# Mutating a minibinder against endonuclease YncB

The target is endonuclease YncB, of the thermonuclease family, from Weeksellaceae.

Target sequence: MIKFYSLLLILLSSFCFSQYKVTRVIDGDTIEVLNNKKEKIRIRLAEIDCPEKGQNFSAKATKFTNDAVWNKTVEIEITSVDRYGRSIGKVYYNNKYLSAELVKKGLAIVYRKYSKDMKLIDLENKAKLKKIGIWSDPNFVIPEQFRKLKKKN

Starting minibinder: ETWEEYLARFRDPRDALDGAADEALRTGDPELAEIYREIFHAYHDGDAAEFLRLFRRFYERLRQ

Predicted complex (target, then binder):
């Protein structure tokens, strides 16, 4: 009984890894994909936060994600669903982790609330030291703070 | 369908961008996919003239 439910949980977690066709890139950390039932679902990239529309590097992050994954079949590990019903997932293409590639290019911040991944943190620190992307802008405001400022207006 | 009629199907540049994505995916044409990537760049760069030029090129390829 207990061993059966443990095996069932393992099998269910294995089905969180699926291949999806990317139909649209909404912004640097949000994509639209088709599941195997041809239903459109929106995926929020796990562990990172890209610049918001209106921030410096927002267009560059959005173009990077589109060039990387649009019209490709990608593997997605769904990790959670947010309060708005968006699936949050780790996206892999060409054996690369998309969130890590964005961080490496200075096009995303590691969202420490949702990530304990020391590899992502190290990539972010390297980008900071080399002043790559957003780290080249001394006036850059983290996206979470920028969103709060827009809500007041 | 003329260029003017095609363009009139879209309410705004975002609608046109999304329409180009759908057409490139539906057709599977690698040339349309490449033009769409350029349109996407022009859209996010705010380059309205380049966007329109590329979108016309997309239409012309679509009609072939």
């Amino acid at each position: 009984m207990i061993k059966f439910y443990s095996l069932l949980l393992i099998l269910l977690s294995s089905f969180c890894f699926s291949q999806y066709k990317v139909t649209r890139v909404i912004d640097g950390d949000t994509i639209e994909v088709l599941n195997n039932k041809k239903e459109k679902i929106r995926i929020r990239l796990a562990e990172i936060d890209c610049p918001e529309k209106g921030q410096n590097f927002s267009a560059k992050a959005t173009k990077f994600t589109n060039d990387a994954v649009w019209n490709k079949t990608v593997e997605i590990e769904i990790t959670s669903v947010d309060r708005y019903g968006r699936s949050i997932g780790k996206v892999y293409y060409n054996n690369k982790y998309l969130s890590a590639e964005l961080v490496k290019k200075g096009l995303a911040i590691v969202y420490r609330k949702y990530s304990k991944d020391m590899k992502l943190i190290d990539l972010e620190n390297k980008a900071k030291l080399k002043k790559i992307g957003i780290w080249s802008d001394p006036n850059f405001v983290i996206p979470e703070q920028f969103r709060k400022l827009k809500k007041k207006n | 369908e003329t260029w003017e009629e095609y363009l009139a199907r879209f309410r705004d540049p975002r609608d046109a961008l999304d329409g180009a994505a759908d057409e490139a995916l539906r057709t599977g044409d690698p040339e349309l996919a490449e033009i769409y990537r350029e349109i996407f760049h022009a859209y996010h760069d705010g380059d309205a003239a380049e966007f329109l030029r590329l979108f016309r090129r997309f239409y012309e390829r679509l009609r072939q």

All structures and binding effects here are computed, with a model scoring each interface, and none is measured.

## Variant 1: A24M

A24M is predicted to be strongly deleterious. In the starting design, Ala24 on the binder's helix 2 rests against the target's Trp70. With methionine there, the model cannot place the binder reliably. A long, flexible side chain may not fit beside the indole ring, and the starting design remains the baseline.

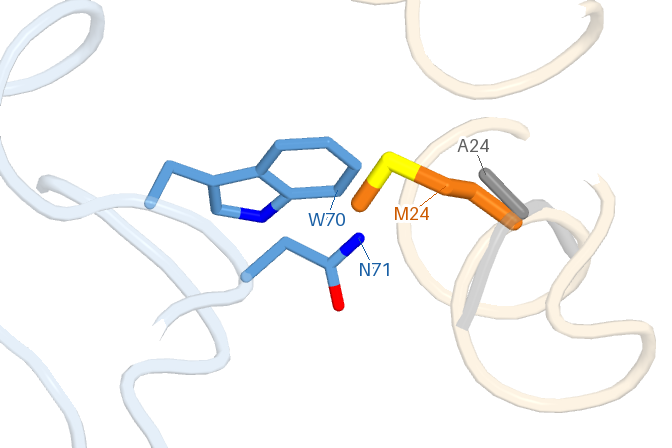
A24M overlaid on the baseline pose, with the old side chain in gray, the new one in orange, and target Trp70 and Asn71 in blue. Here and below, any dashes link polar atoms that lie close in one sampled model; the description keeps to bonds found in a majority of the models.

## Variant 2: A33E and H41F

With A33E and H41F, computed binding drops sharply. Both positions lie on helix 3, where Ala33 touches target Trp70, while His41 lies against target Lys63 and hydrogen-bonds to Asp67. Phenylalanine cannot make that bond, a plausible cost, but the variant has no dependable bound structure and this pair alone cannot assign blame.

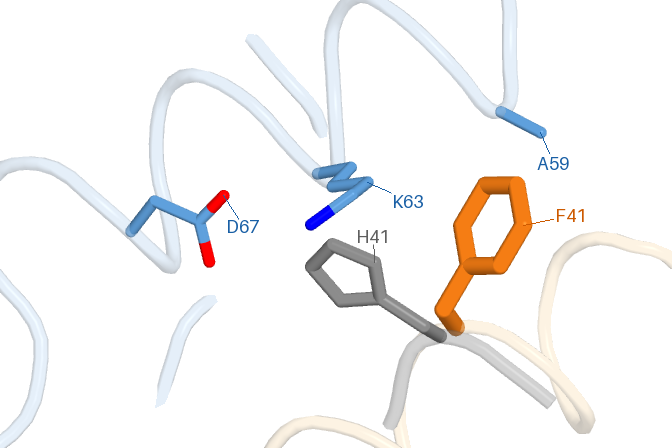
H41F with target Ala59, Lys63 and Asp67.

## Variant 3: R11G and A33E

Pairing R11G with A33E is predicted to be beneficial, and both enter the baseline. Binder position 11, in a loop, makes no lasting target contact before or after. Glu33 keeps the contact with target Trp70 and adds a hydrogen bond to Asn71, for which a carboxylate is a good acceptor.

That bond may explain the gain, although an effect of glycine on the loop cannot be excluded. The result also points to H41F as the likelier problem in variant 2.

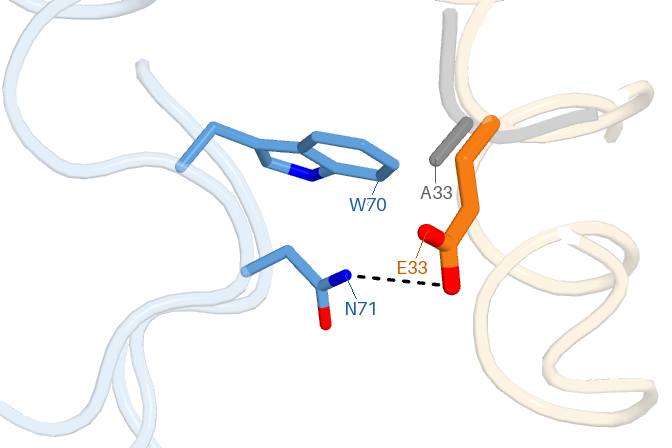
A33E with target Trp70 and Asn71.

## Variant 4: D22E and Y36N

The variant carrying D22E and Y36N is far inferior by the score. Asp22 on helix 2 forms a salt bridge with target Arg24, which the longer Glu22 loses despite its identical charge. On helix 3, Asn36 still touches target Trp70 but offers less surface than tyrosine.

Elsewhere, binder Ala21 settles against that tryptophan, and binder Arg14 comes close to target Arg24. Losing a salt bridge while bringing positive charges together probably hurts, though neither mutation is isolated.

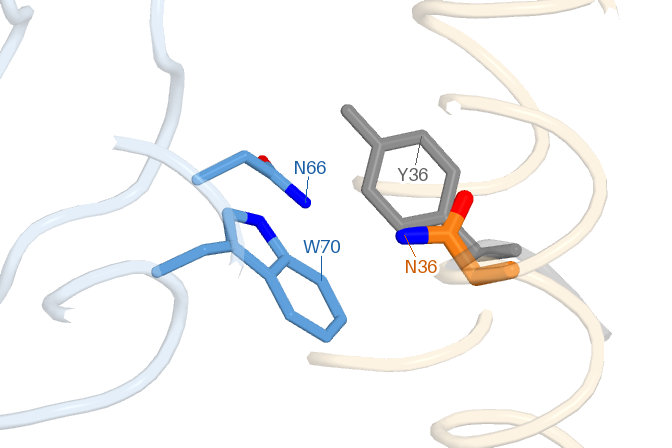
Y36N with target Asn66 and Trp70.

## Variant 5: H41R

H41R alone is expected to give a much weaker binder. Arginine could in principle replace the histidine's hydrogen bond to target Asp67, but no reliable complex emerges. Position 41 also adjoins target Lys63, so a longer, positively charged side chain may be repelled there or overshoot its partner.

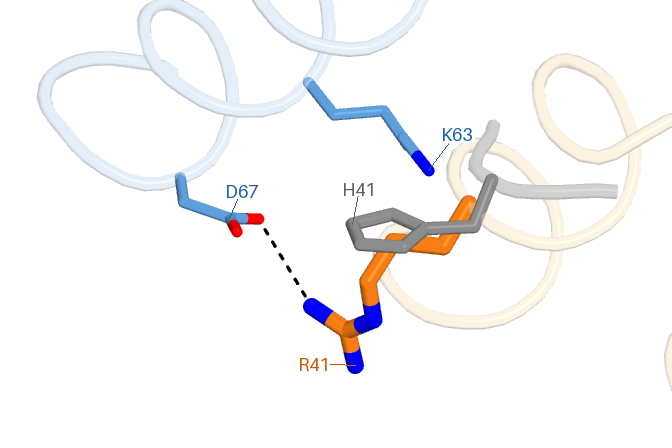
H41R with target Lys63 and Asp67.

## Variant 6: D18E, E33M and F40L

Computed binding falls steeply with D18E, E33M and F40L. In the baseline, Asp18 on helix 2 meets target Arg24, Glu33 bonds to target Asn71, and Phe40 on helix 3 sits against target Val25, Thr62 and Asn66. Methionine lacks the carboxylate and leucine the broad ring, but with the binder's placement uncertain, any of the three mutations could be responsible.

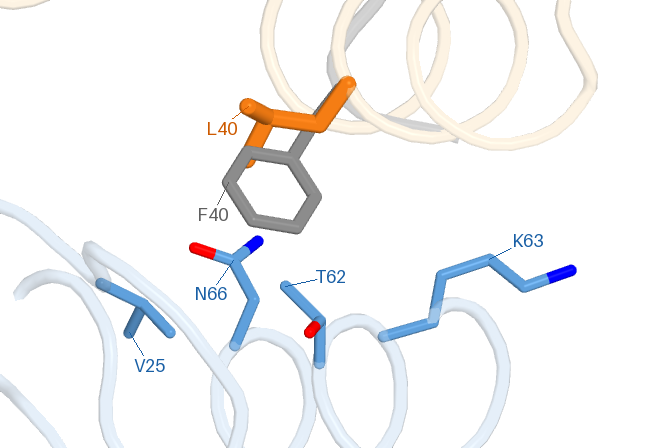
F40L overlaid on the baseline pose, with target Val25, Thr62, Lys63 and Asn66.

## Variant 7: Y36F

Y36F is predicted to be highly deleterious. Binder Tyr36 leans on target Trp70, and phenylalanine retains the aromatic ring, yet the model no longer settles on a binding mode. This suggests that the hydroxyl matters, although the contacts do not explain why. A chemically conservative mutation can still carry a large predicted cost.

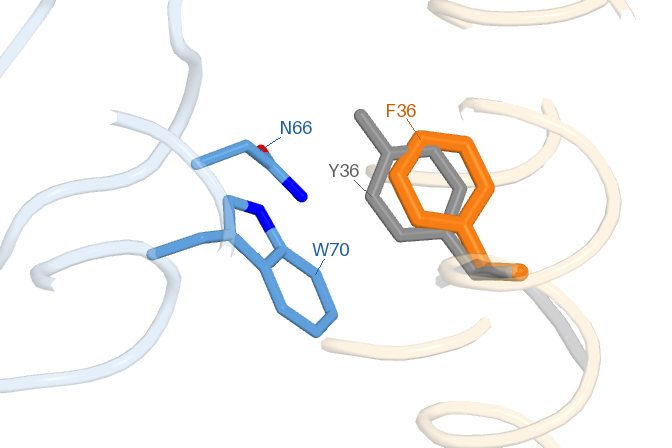
Y36F overlaid on the baseline pose, with target Asn66 and Trp70.

## Variant 8: A21E and A24E

Together, A21E and A24E score far below the baseline. On helix 2, Ala21 only grazes target Thr23 and Trp70, while Ala24 sits against the same tryptophan. The variant's pose is unresolved. Two glutamates may crowd this space, and partly burying their charges would cost them favorable interactions with water.

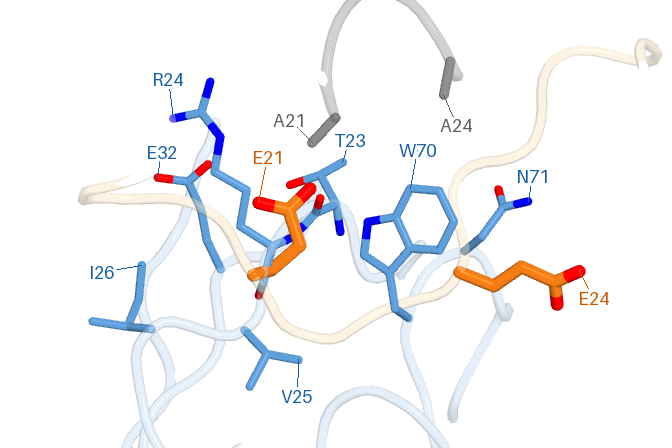
A21E and A24E overlaid on the baseline pose, with target residues including Thr23, Arg24 and Trp70.

## Variant 9: Y36R and F40Y

A much weaker binder is expected from Y36R with F40Y. The first removes an aromatic ring beside target Trp70, and the second adds a hydroxyl to the ring facing target Val25, Thr62 and Asn66. Either could disturb close packing, but there is no trustworthy structure to distinguish them.

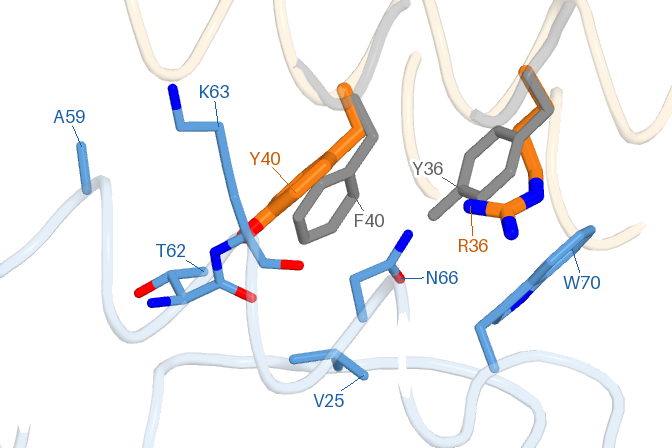
Y36R and F40Y overlaid on the baseline pose, with target residues including Val25, Thr62, Asn66 and Trp70.

## Variant 10: R37E

R37E sends computed binding far down. Arg37 on helix 3 lies against target Trp70, and with glutamate the model finds no convincing complex. Arginine's long chain and flat, positive tip suit an electron-rich indole, so a shorter, negative side chain is plausibly a poor substitute.

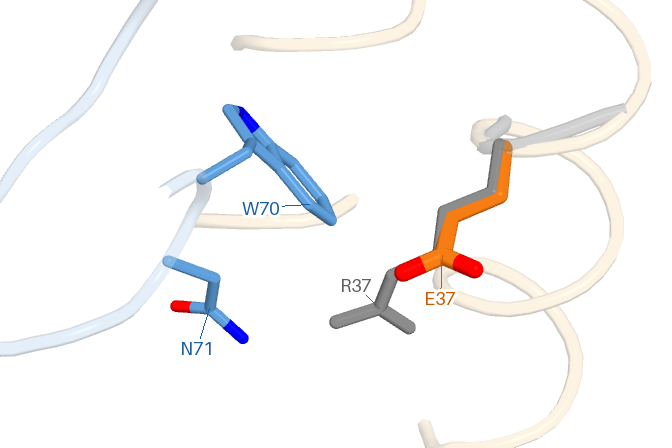
R37E overlaid on the baseline pose, with target Trp70 and Asn71.

## Variant 11: R14I, A21L and F40K

The combination of R14I, A21L and F40K is markedly inferior by the score. On helix 2, Arg14 only brushes target Val25 and Ile26, and Ala21 is similarly peripheral to the contacts, whereas Phe40 is well engaged. Putting a charged lysine beside target Val25 is thus a natural suspect, but the pose is uncertain and the other mutations may contribute.

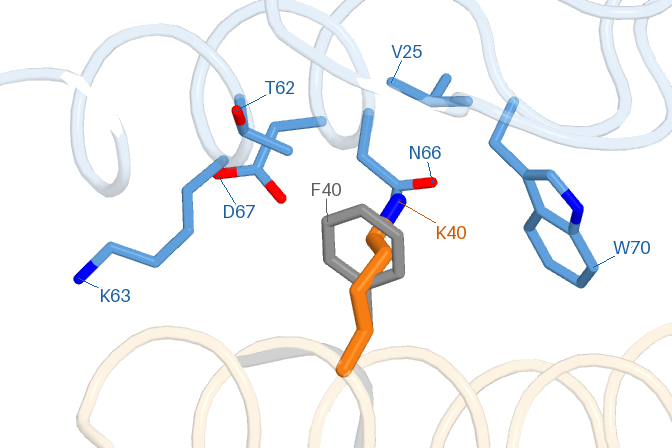
F40K overlaid on the baseline pose, with target residues including Val25, Thr62, Lys63 and Asn66.

## Variant 12: L25P, H41K and H44F

L25P, H41K and H44F are jointly predicted to be very deleterious. Binder Leu25 contacts target Thr23, Trp70 and Asn71, and proline would reduce that coverage and could distort helix 2. Lys41 would bring a positive charge near target Lys63, while Phe44 replaces a histidine touching target Thr62. No clear binding mode remains, and the effects cannot be separated.

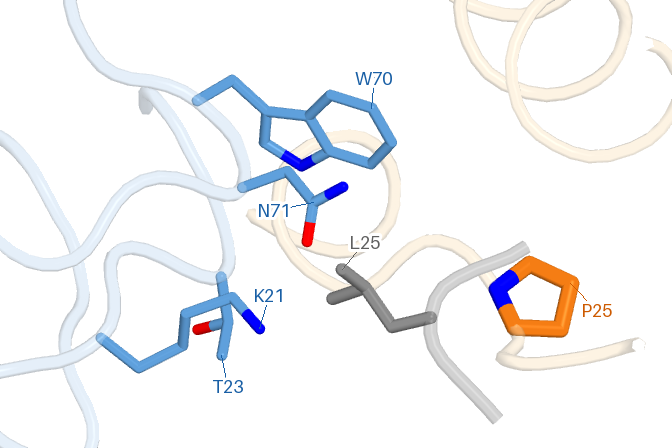
L25P overlaid on the baseline pose, with target Lys21, Thr23, Trp70 and Asn71.

## Variant 13: H44Y

With H44Y, computed binding goes up, and the mutation joins the baseline. His44 on helix 3 touches only target Thr62, whereas Tyr44 spreads across Ala59, Thr62 and Lys63 of the target helix. Its neighbors gain contacts too: binder Phe40 with target Lys63, and binder His41 with target Asp67, in addition to their hydrogen bond.

Because it is the only mutation, H44Y earns the credit. The larger ring probably covers more surface and helps the two helices fit together.

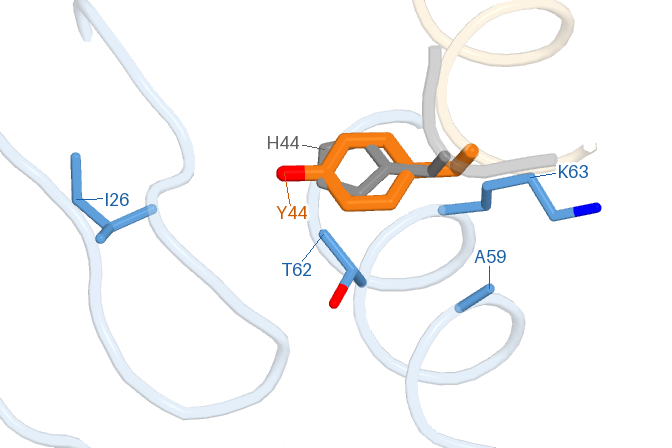
H44Y with target Ile26, Ala59, Thr62 and Lys63.

## Variant 14: E33R and F40E

Introducing E33R and F40E is expected to weaken binding greatly. Arg33 reverses the charge of the side chain that bonds to target Asn71. Glu40 puts a carboxylate where a ring covered target Val25, Thr62, Lys63 and Asn66. The model cannot orient this variant with confidence, so any attraction to the target lysine appears insufficient to offset the combined losses.

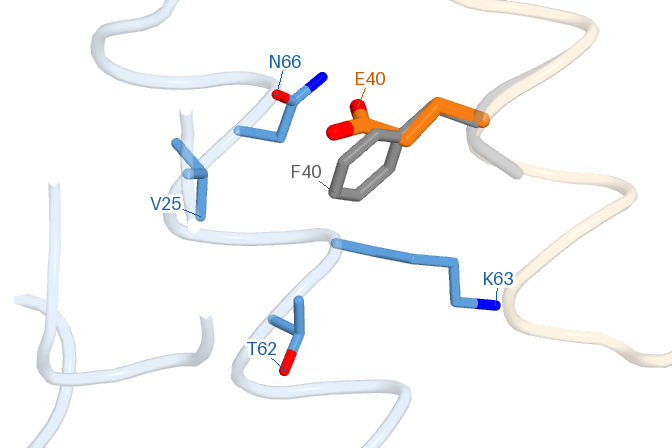
F40E overlaid on the baseline pose, with target Val25, Thr62, Lys63 and Asn66.

## Variant 15: R14L, R37M and Y44S

By the score, R14L, R37M and Y44S make a far inferior design. Binder Arg14 has little target contact to lose, but Met37 removes the positive charge beside target Trp70, and Ser44 is probably too small to span target Ala59, Thr62 and Lys63. These are candidate explanations only, since the bound arrangement is undetermined.

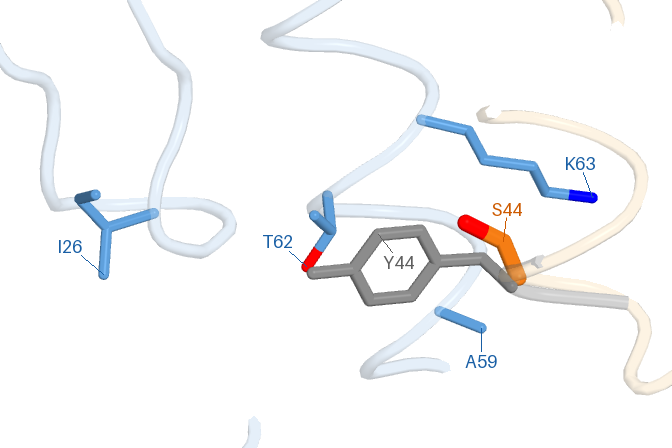
Y44S overlaid on the baseline pose, with target Ile26, Ala59, Thr62 and Lys63.

## Variant 16: F40Y

On its own, F40Y is predicted to be strongly deleterious. Tyr40 gains a hydrogen bond to the backbone of target Val25 and still touches Val25, Thr62 and Asn66, but loses the contact with target Lys63. Accommodating the hydroxyl may shift the ring or carry a desolvation cost. A new hydrogen bond does not guarantee better predicted binding.

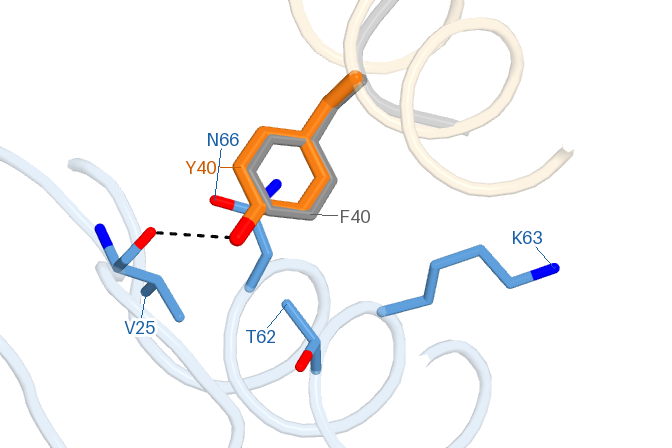
F40Y with target Val25, Thr62, Lys63 and Asn66.

## Variant 17: A24V, E38R and I39L

The variant with A24V, E38R and I39L is superior by the score and becomes the baseline. Val24 touches target Trp70, as alanine did, while positions 38 and 39 on helix 3 have no persistent target contact in either design. Binder Arg37 trades its packing against the tryptophan for a hydrogen bond to that residue's backbone.

Compact valine may fill space that cannot take the longer methionine or glutamate. However, E38R and I39L could act indirectly through the binder's own structure, so the gain belongs to the set.

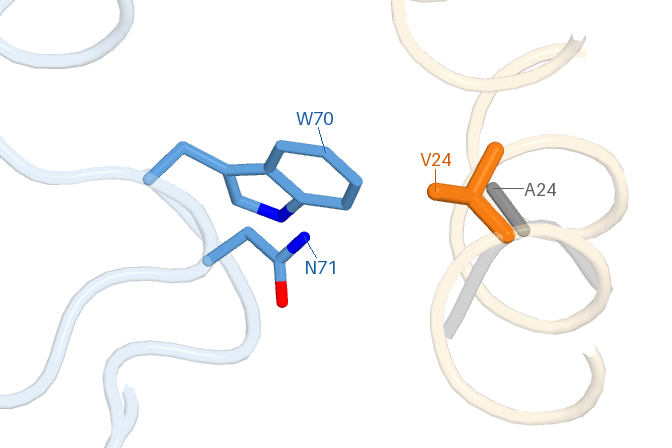
A24V with target Trp70 and Asn71.

## Variant 18: Y44Q

Y44Q lowers computed binding substantially. Binder Tyr44 covers target Ala59, Thr62 and Lys63, and with glutamine the modelled complex becomes unreliable. A flexible amide offers hydrogen bonding but little flat surface, supporting the idea that tyrosine's broad ring is useful here.

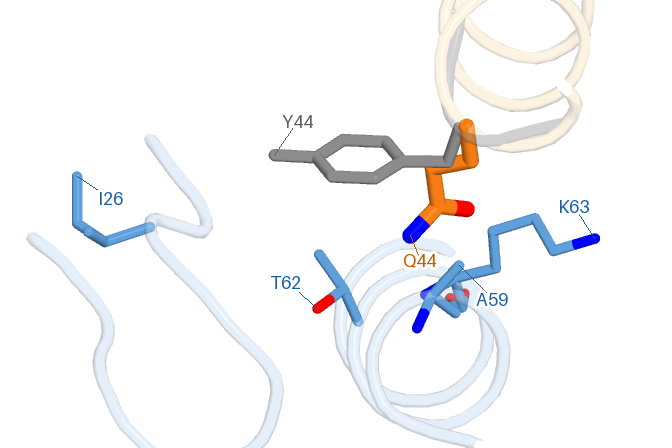
Y44Q overlaid on the baseline pose, with target Ile26, Ala59, Thr62 and Lys63.

## Variant 19: E33Q, Y36N and R37K

E33Q, Y36N and R37K together are expected to yield a far weaker binder. Gln33 neutralizes the partner of target Asn71, Asn36 removes a ring beside target Trp70, and Lys37 replaces the arginine bonded to that tryptophan's backbone. Without a credible pose no single cause stands out, though every variant that replaces Tyr36 scores poorly.

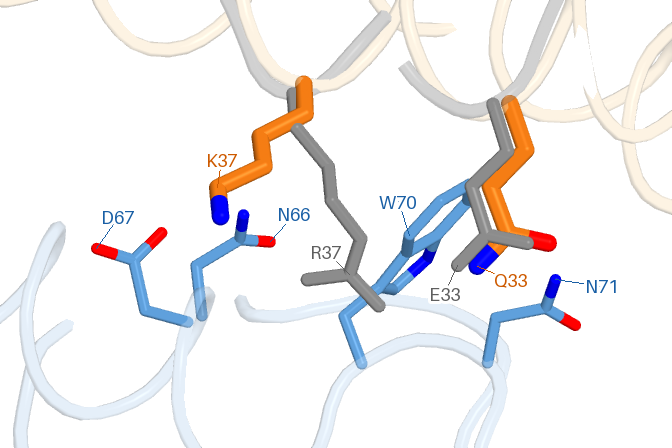
R37K and E33Q with target Asn66, Asp67, Trp70 and Asn71.

## The resulting design

The best design is variant 17, which carries R11G, A24V, A33E, E38R, I39L and H44Y. It is predicted to bind far better than the starting design, and its interface is modelled with confidence.

Final sequence: ETWEEYLARFGDPRDALDGAADEVLRTGDPELEEIYRRLFHAYYDGDAAEFLRLFRRFYERLRQ

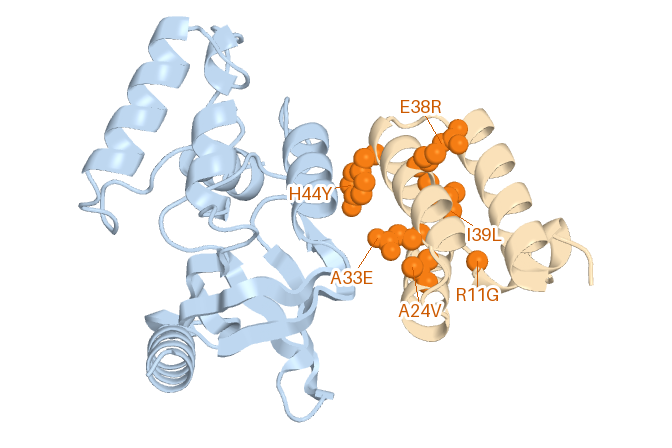
The final complex, with the target in pale blue, the binder in pale orange, and side chains that differ from the start as orange spheres.

## What this target wants from a binder

The predictions favor a close fit around target Trp70. Binder helix 2 supplies nonpolar side chains: a small Ala21, a compact Val24, and Leu25, which also reaches target Thr23 and Asn71. Helix 3 adds Tyr36 with its hydroxyl intact, Arg37 to bond to the tryptophan's backbone, and Glu33 to bond to target Asn71. Support for Val24 and Glu33 comes only from combined mutations.

Along the target helix, the model prefers phenylalanine at binder position 40, histidine at 41 to bond to target Asp67, and tyrosine at 44. Acidic binder residues complete the interface, with Asp18 and Asp22 pairing with target Arg24, and Asp45 with target Lys63.

Single mutations argue against a long side chain such as methionine at binder position 24, a negative charge at 37, arginine at 41 and glutamine at 44. Even one hydroxyl matters in these predictions, which disfavor both removing it from Tyr36 and adding it to Phe40.